# An antibody against the helical face of a WXG100 protein

A tryptophan stands out from one helix of this target, a WXG100 family type VII secretion protein from Intrasporangiaceae. Acidic side chains surround its broad ring, and farther along the helix the surface turns to small and aliphatic residues. The binder is an antibody Fv. Everything said here about structures and binding comes from computed predictions, not from measurement.

Target: MDELAELERLLVQVGRAREVVEAHRVALDRSVLVWWEGVAADRYRALVDERRAALGRAADELGWLEESVAGLVVLARQGSGVGRVVGRAS

Starting antibody: VH: EVQLVESGGGVVQPGGSLRLSCVASGFTLSNFSMNWVRQAPGKGLEWVAFVRLVEGRKYYAESVRGRFTISRDDSKNTVFLQMDSLRPEDTAIYYCAKLGRLPGFPDSESNRPHWGQGTLVTVSS VL: QSALTQPASVSGSPGQSITISCTGTTSDIRGYKHISWYQQHPGKAPKAIIFDVSKRPSGISNRFSGSKFGNTASLTISGLQAEDEADYYCAASPNPRNVLFGGGTKVTVL

The two are predicted to dock like this:
Amino acid sequence: MDELAELERLLVQVGRAREVVEAHRVALDRSVLVWWEGVAADRYRALVDERRAALGRAADELGWLEESVAGLVVLARQGSGVGRVVGRAS
Amino acid sequence: EVQLVESGGGVVQPGGSLRLSCVASGFTLSNFSMNWVRQAPGKGLEWVAFVRLVEGRKYYAESVRGRFTISRDDSKNTVFLQMDSLRPEDTAIYYCAKLGRLPGFPDSESNRPHWGQGTLVTVSS
Amino acid sequence: QSALTQPASVSGSPGQSITISCTGTTSDIRGYKHISWYQQHPGKAPKAIIFDVSKRPSGISNRFSGSKFGNTASLTISGLQAEDEADYYCAASPNPRNVLFGGGTKVTVL
């Protein structure tokens, strides 16, 4: 059982999740239909803006989680002289 | 004892370049987010850039994006700031700072911020 | 043009308590991380007084305390002394990609 390797995998997974959310947020920027006008268009743009803001907040929360997991990786790499996986360098 | 020592400041003409160094002792630099923060004469503190722990992602203030590059050399426990296309408004004391923390670790001494003494950069003709 | 607002100056008499505020100018500081306070005497590097909203590094007097309520982070200096005369900066991260500093507060001991 290699807790450092599991933490390192988790760090990668959180980072990928953050990137996917950010890519989706950016894709919404490109879906703005500036030629479309009227009440229905205004309501659509408001919904897109709300979704984009929510994705931004989710990406930021994943970024903070990524920082937390990175801190745990650092602690695991330092070891205490007990529980450290012997002979593995990364 | 944690120390951060900046060097590489000096006088340079507009459009010139300088490379700042910050040598860390008392801790492993790559285990923390490391920052450059500057202070123009008579002004407040302005964050410039940081490099994140472990993965080395780099982020910049909008005022320096595209002109400054932060980097680090883990073998020398040193963080750098390459400053290109310098302008008079870049004139400041540049501080190296450990402002980030180890999340989930309650030890306040490992998480306390540390600042170097600063190095002066003057951009004038 | 700081994204964190502090009063330009605060003054008090020896022995009094003073409070320095730090508020977000464009977004709610309640979601900000790594809220910290730095003291800077003239000609010196900044020194951490408070980090993680309210934690005091070893060696910092317990006359300094930090708090957060609503959109405001606060630094309180009780029992004001002459050596407390300095500039004070708040800092916080609105997201994982940057750090913001307040414009600074000059504390004067009367």

The prefixes H: and L: mark the antibody's heavy and light chains, and residues without a prefix belong to the target. Numbering runs sequentially along each chain.

At the start, the light chain gathers around that tryptophan, Trp64, and reaches Asp60. The heavy chain covers the stretch from Glu66 to Leu75 and meets Arg18 on another helix. Each trial mutates the reference, the best design so far, and is compared with it.

## The acidic stretch from Asp60 to Glu67

Trial 1 pairs H:Arg52 to Met with H:Leu53 to Arg, both in CDR-H2. Carrying these mutations, the binder is predicted to attach much less firmly. H:Arg52 only grazes Gly63, Glu66 and Glu67, whereas the methionine rests on Glu66. H:Leu53 lies against Ala70, and the arginine keeps that contact while adding a salt bridge and a backbone hydrogen bond to Glu67.

The antibody shifts, however. The heavy chain gains contacts elsewhere, but L:Lys33 leaves Trp64, L:Pro96 leaves Asp60, and L:His34 loses its hydrogen bond to Glu67. The local gains seem to come at the light chain's expense, and the reference stays.

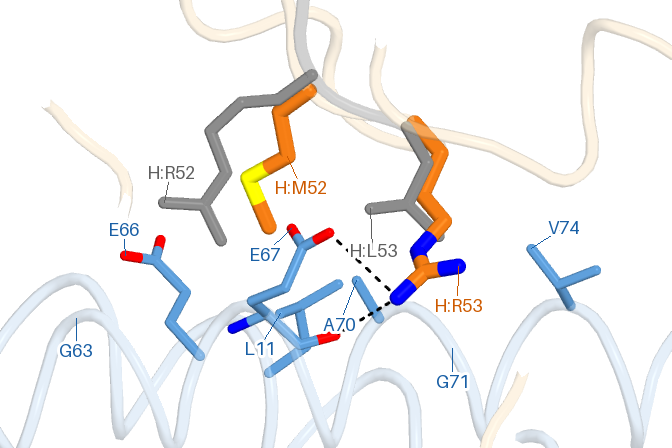
H:Arg52 to Met and H:Leu53 to Arg near Glu66, Glu67 and Ala70, with old side chains gray, new ones orange and target residues blue. Each close-up shows one of several predicted models, with close polar atoms joined by dashes; the description keeps to bonds found in a majority of the models.

Trial 2 changes L:Arg97 to Gly in CDR-L3. With this mutation, predicted binding comes out weaker than for the reference. The arginine forms a salt bridge with Asp60, which glycine cannot replace. The pose moves, bringing H:Arg52 and H:Ser33 onto Glu67 but breaking other contacts, including the salt bridge from H:Arg57 to Glu66. The charge pair at Asp60 probably helps hold the whole antibody in register, and the arginine is kept.

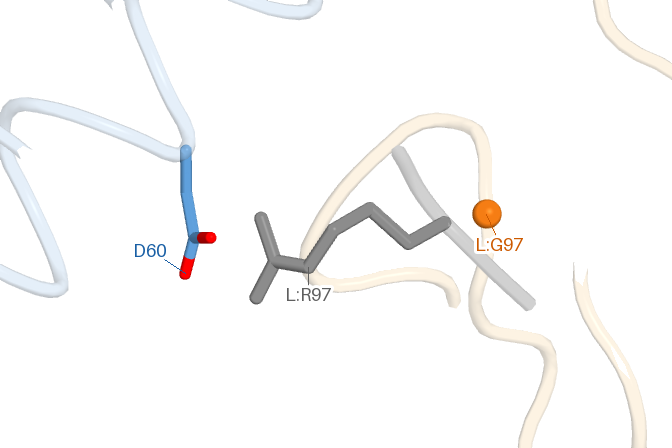
L:Arg97 to Gly beside Asp60.

Trial 3 changes the neighboring L:Pro96 to Leu. Introduced into this binder, the mutation is a large setback for predicted binding. The proline fits against Asp60, Gly63 and Trp64, where the glycine's lack of a side chain allows a close approach. With leucine, no reliable pose emerges. Proline's compact ring and its restraint on the loop may both matter, and it stays.

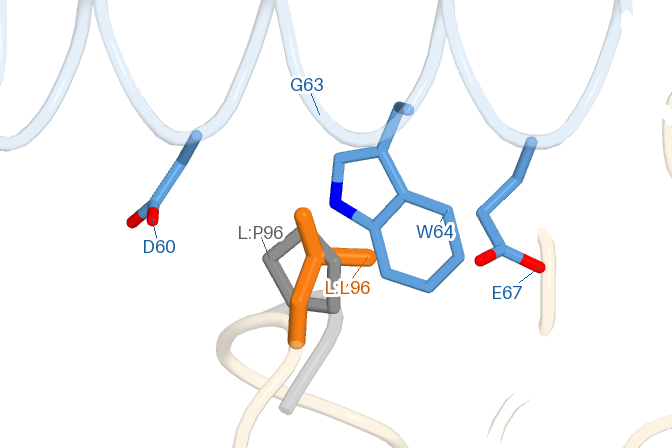
L:Pro96 to Leu near Asp60, Gly63 and Trp64.

Trial 4 combines H:Arg57 to Pro in CDR-H2 with L:Lys33 to Tyr in CDR-L1. Carrying both, the binder is expected to hold the target far less firmly. In the reference, H:Arg57 pairs with Glu66 and lies against Arg18 despite their like charge, while L:Lys33 touches Trp64. The variant cannot be placed with confidence. A lost salt bridge, a constrained loop or a bulky ring near Trp64 could each be responsible, and neither mutation is kept.

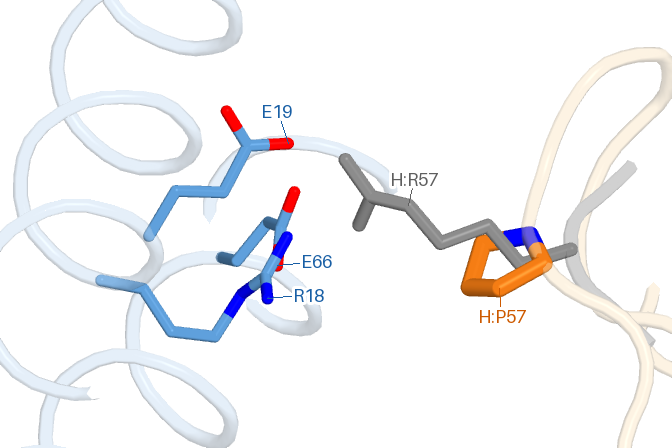
H:Arg57 to Pro near Arg18, Glu19 and Glu66, with the variant laid onto the earlier design's pose.

## Leu11 and the surface from Ala70 to Leu75

Trial 5 changes H:Glu55 to Ile in CDR-H2. With isoleucine, modelled binding comes out stronger than for the reference. The glutamate hardly reaches Leu11, while isoleucine packs against both Leu11 and Glu66. Elsewhere, H:Arg52 settles on Glu67 and H:Phe105 on Val74. A branched hydrocarbon suits a leucine partner, and removing a negative charge near Glu66 plausibly helps too. This design becomes the reference.

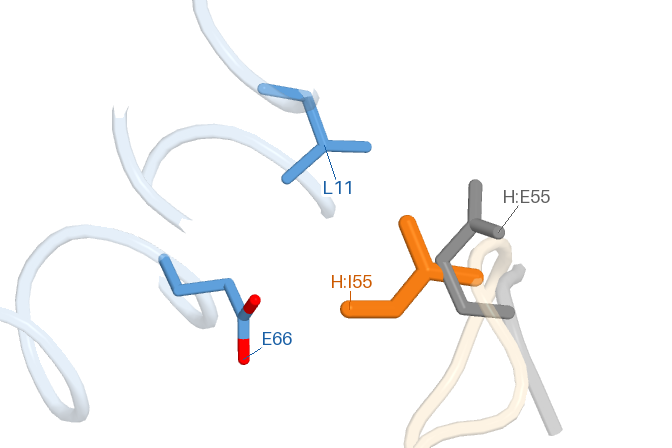
H:Glu55 to Ile beside Leu11 and Glu66.

Trial 6 joins H:Leu53 to Lys with L:Asn95 to Leu in CDR-L3. Together, they are a severe setback for predicted binding. H:Leu53 covers Ala70, L:Asn95 only brushes Asp60 and Trp64, and the variant yields no dependable pose. A charged group is a poor match for alanine's methyl, but the light-chain mutation could also be at fault. Both are dropped.

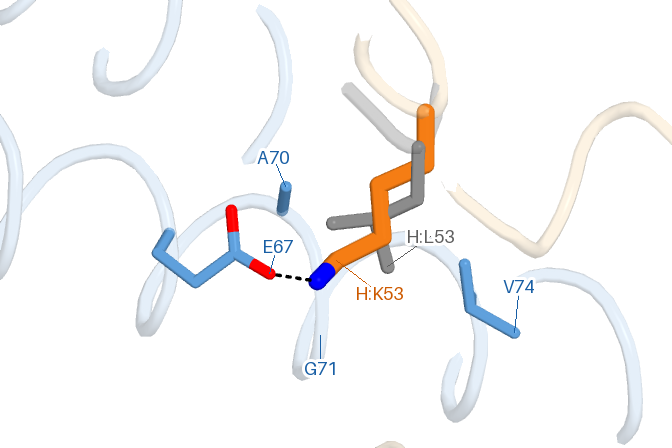
H:Leu53 to Lys near Glu67, Ala70, Gly71 and Val74.

Trial 7 combines H:Leu53 to Arg with H:Val54 to Thr. Carrying this pair, the binder is predicted to attach less firmly. The arginine moves from Ala70 to Gly71 and hydrogen-bonds to the backbone of Glu67. The threonine trades valine's packing on Leu11 and Ala70 for a hydrogen bond to the Ala70 backbone. Polar groups must shed water to make such bonds, which may explain why they do not repay the lost nonpolar contact. The reference stands.

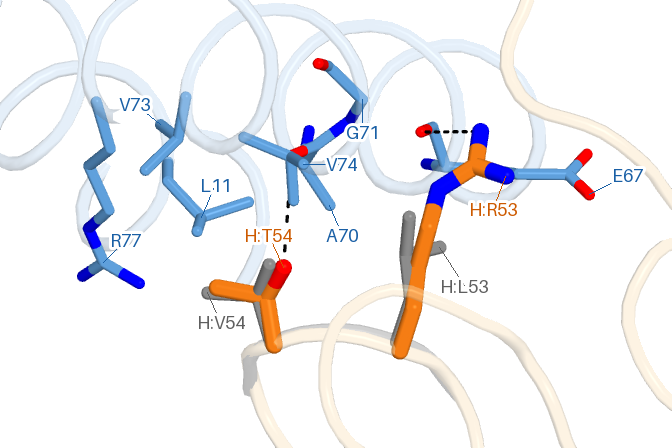
H:Leu53 to Arg and H:Val54 to Thr near Leu11, Glu67, Ala70 and Gly71.

Trial 8 changes H:Phe105 to Leu in CDR-H3. With leucine, computed binding is about equal to that of the reference. The phenylalanine lies on Val74 and Gln78, the leucine on Val74 and Leu75, and L:His34 gains a contact with Glu67. This aliphatic patch apparently accepts either hydrophobic side chain. Phenylalanine remains.

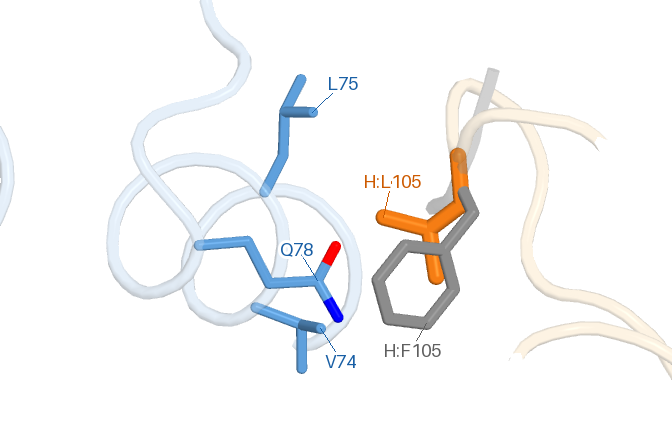
H:Phe105 to Leu against Val74, Leu75 and Gln78.

## The charged patches around Glu66 and Glu61

Trial 9 changes H:Tyr59 to Phe in CDR-H2. The mutation is predicted to be neutral for binding. Tyrosine makes only glancing contact with Arg18, and phenylalanine has no lasting contact with the target. The hydroxyl seems to contribute little, and the reference is unchanged.

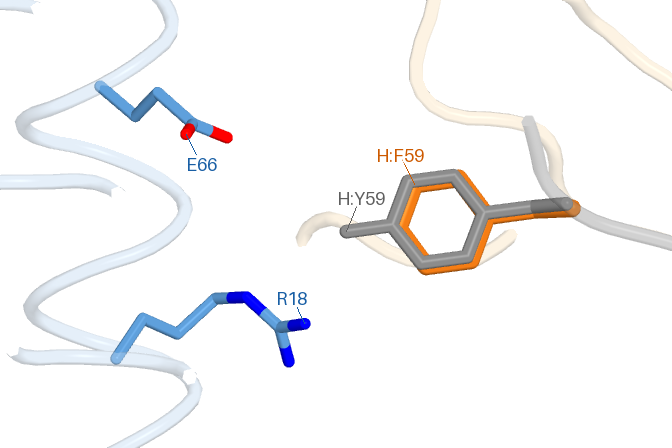
H:Tyr59 to Phe near Arg18 and Glu66.

Trial 10 changes H:Arg52 to Pro. Carrying it, the binder is expected to attach much less firmly. In the current reference, the arginine forms a salt bridge with Glu66 and lies along Glu67. With proline, the prediction finds no trustworthy arrangement. Proline lacks the reach of a long side chain and may distort the loop that presents H:Leu53 and H:Ile55. It is not adopted.

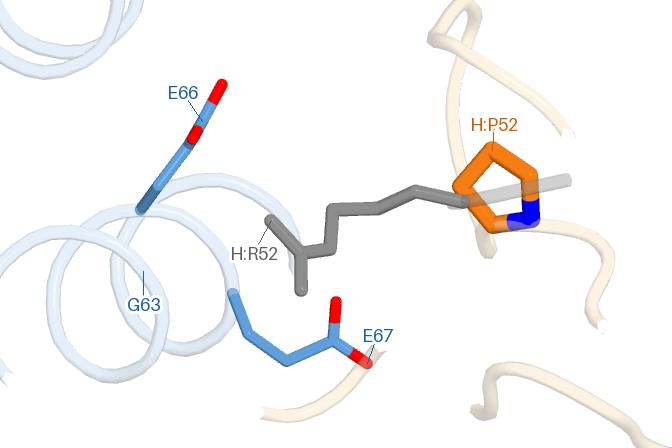
H:Arg52 to Pro near Gly63, Glu66 and Glu67.

Trial 11 changes L:Arg30 to Ile in CDR-L1. With isoleucine, predicted binding roughly matches that of the reference. Neither side chain holds a steady contact here, which fits the outcome, and the loss of the distant contact between H:Phe105 and Val74 has no evident cost. Arginine stays.

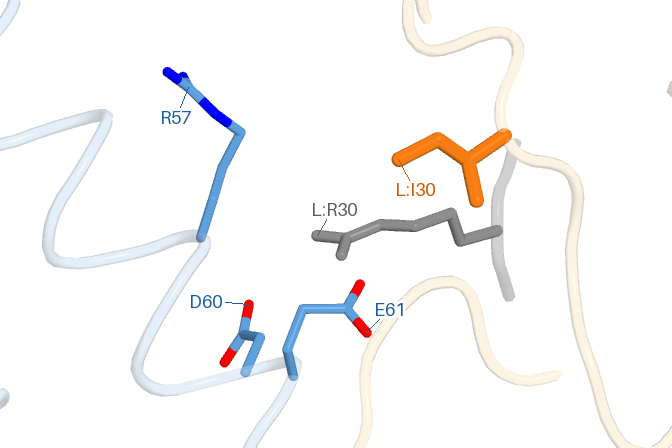
L:Arg30 to Ile near the target's Arg57, Asp60 and Glu61.

## Along the helix from Trp64 to Val74

Trial 12 pairs H:Gly104 to Tyr in CDR-H3 with L:Pro96 to Arg. Introduced together, they are a large setback for modelled binding. The glycine scarcely touches Leu75, and the much larger tyrosine only skims Ser68 and Leu75. The arginine keeps proline's contacts with Gly63 and Trp64 but loses Asp60, despite their opposite charges. H:Arg57 also stops packing on Glu66. The result agrees with a need for proline at L:96, although replacing a loop glycine may carry its own cost. Neither mutation is retained.

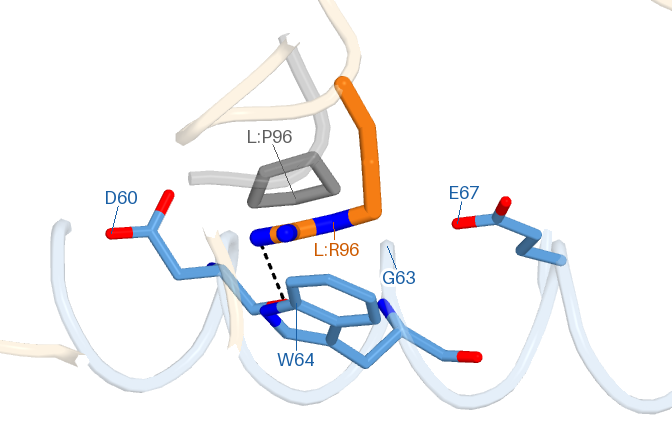
L:Pro96 to Arg near Asp60, Gly63 and Trp64.

Trial 13 changes H:Val54 to Ile. Carrying it, the binder is predicted to attach about as firmly as before. Isoleucine preserves the packing on Leu11 and Ala70 and extends to Val74, while L:Arg30 comes against Trp64. There appears to be room for the extra carbon but little reward for it, so valine remains.

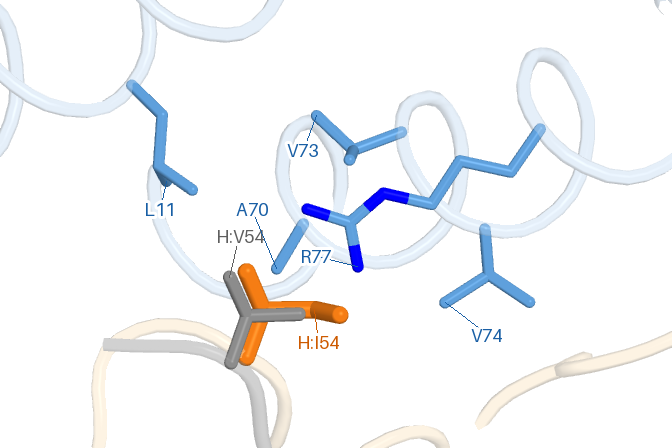
H:Val54 to Ile near Leu11, Ala70 and Val74.

Trial 14 combines H:Arg52 to Met with L:Lys33 to Ser. With these mutations, computed binding comes out stronger than for the reference. Methionine gives up the salt bridge to Glu66 but packs along both Glu66 and Glu67, whose carbon stems can suit a flexible nonpolar side chain. Neither lysine nor serine at L:33 has a steady contact in this setting. Elsewhere, H:Ser33 gains a hydrogen bond to Glu67, H:Leu102 packs on the same residue, and H:Arg57 meets Arg18.

The gain cannot be assigned to either mutation alone. It does suggest that trial 1, which also carried this methionine, suffered from the arginine at H:53, although the background differed. Both mutations enter the reference.

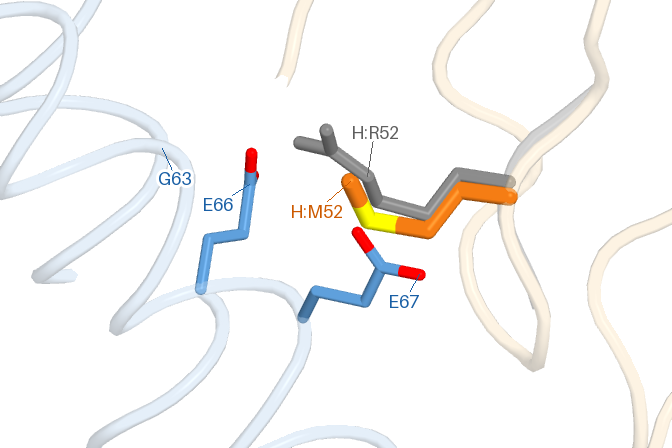
H:Arg52 to Met near Gly63, Glu66 and Glu67.

Trial 15 pairs H:Ile55 to Val with L:Ser93 to Arg in CDR-L3. Together, they are a neutral change for predicted binding. Valine keeps the contacts with Leu11 and Glu66. Arginine touches Trp64, as serine does, and adds a salt bridge to Glu67, while H:Arg57 gains a contact with Glu19. However, H:Arg101 loses its packing on Trp64 and its own salt bridge to Glu67, and H:Ser33 loses its hydrogen bond. One arginine seems simply to displace another, and the reference stays.

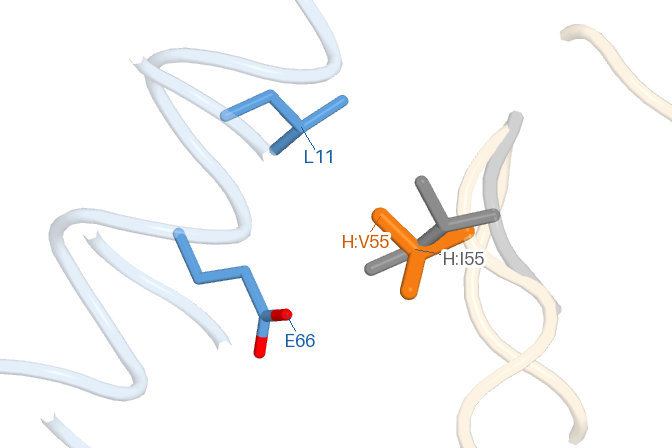
H:Ile55 to Val beside Leu11 and Glu66.

## The whole interface

The best design comes from trial 14 and carries H:Arg52 to Met, H:Glu55 to Ile and L:Lys33 to Ser. It is predicted to bind far better than the starting antibody, with a confidently modelled interface.

Final antibody: VH: EVQLVESGGGVVQPGGSLRLSCVASGFTLSNFSMNWVRQAPGKGLEWVAFVMLVIGRKYYAESVRGRFTISRDDSKNTVFLQMDSLRPEDTAIYYCAKLGRLPGFPDSESNRPHWGQGTLVTVSS VL: QSALTQPASVSGSPGQSITISCTGTTSDIRGYSHISWYQQHPGKAPKAIIFDVSKRPSGISNRFSGSKFGNTASLTISGLQAEDEADYYCAASPNPRNVLFGGGTKVTVL

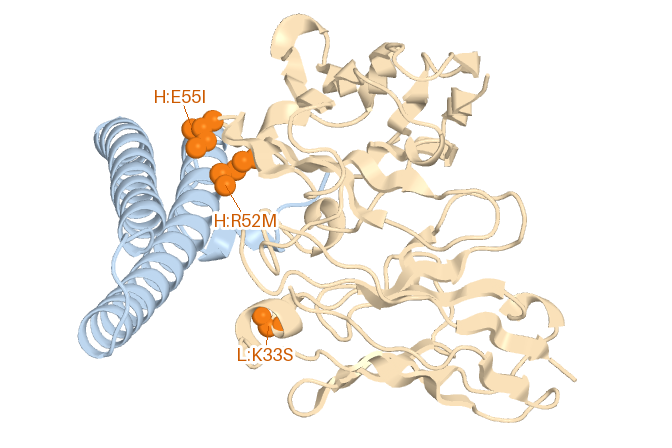
The final complex, with the target pale blue, the binder pale orange and the side chains that differ from the start as orange spheres.

The predictions favor a nonpolar CDR-H2 surface: leucine at H:53 over Ala70, valine or isoleucine at H:54, and a branched hydrophobic residue at H:55 against Leu11. Methionine at H:52, tested alongside serine at L:33, suits the stems of Glu66 and Glu67. Either phenylalanine or leucine serves at H:105 near Leu75.

At the acidic end, they favor proline at L:96 against Gly63 and Trp64, and arginine at L:97 for Asp60. In the final model, H:Arg57 also pairs with Glu19 and Glu66, H:Arg101 with Glu67, and L:Arg30 with Glu61, although that last position tolerates isoleucine in an earlier design.

The predictions argue against proline at H:52 and against replacing L:Pro96 or L:Arg97. Positive charge at H:53 and proline at H:57 also look unfavorable, though they appear only alongside other mutations. On this target, a new salt bridge or hydrogen bond offers no predicted gain when it displaces close packing or an existing charge pair.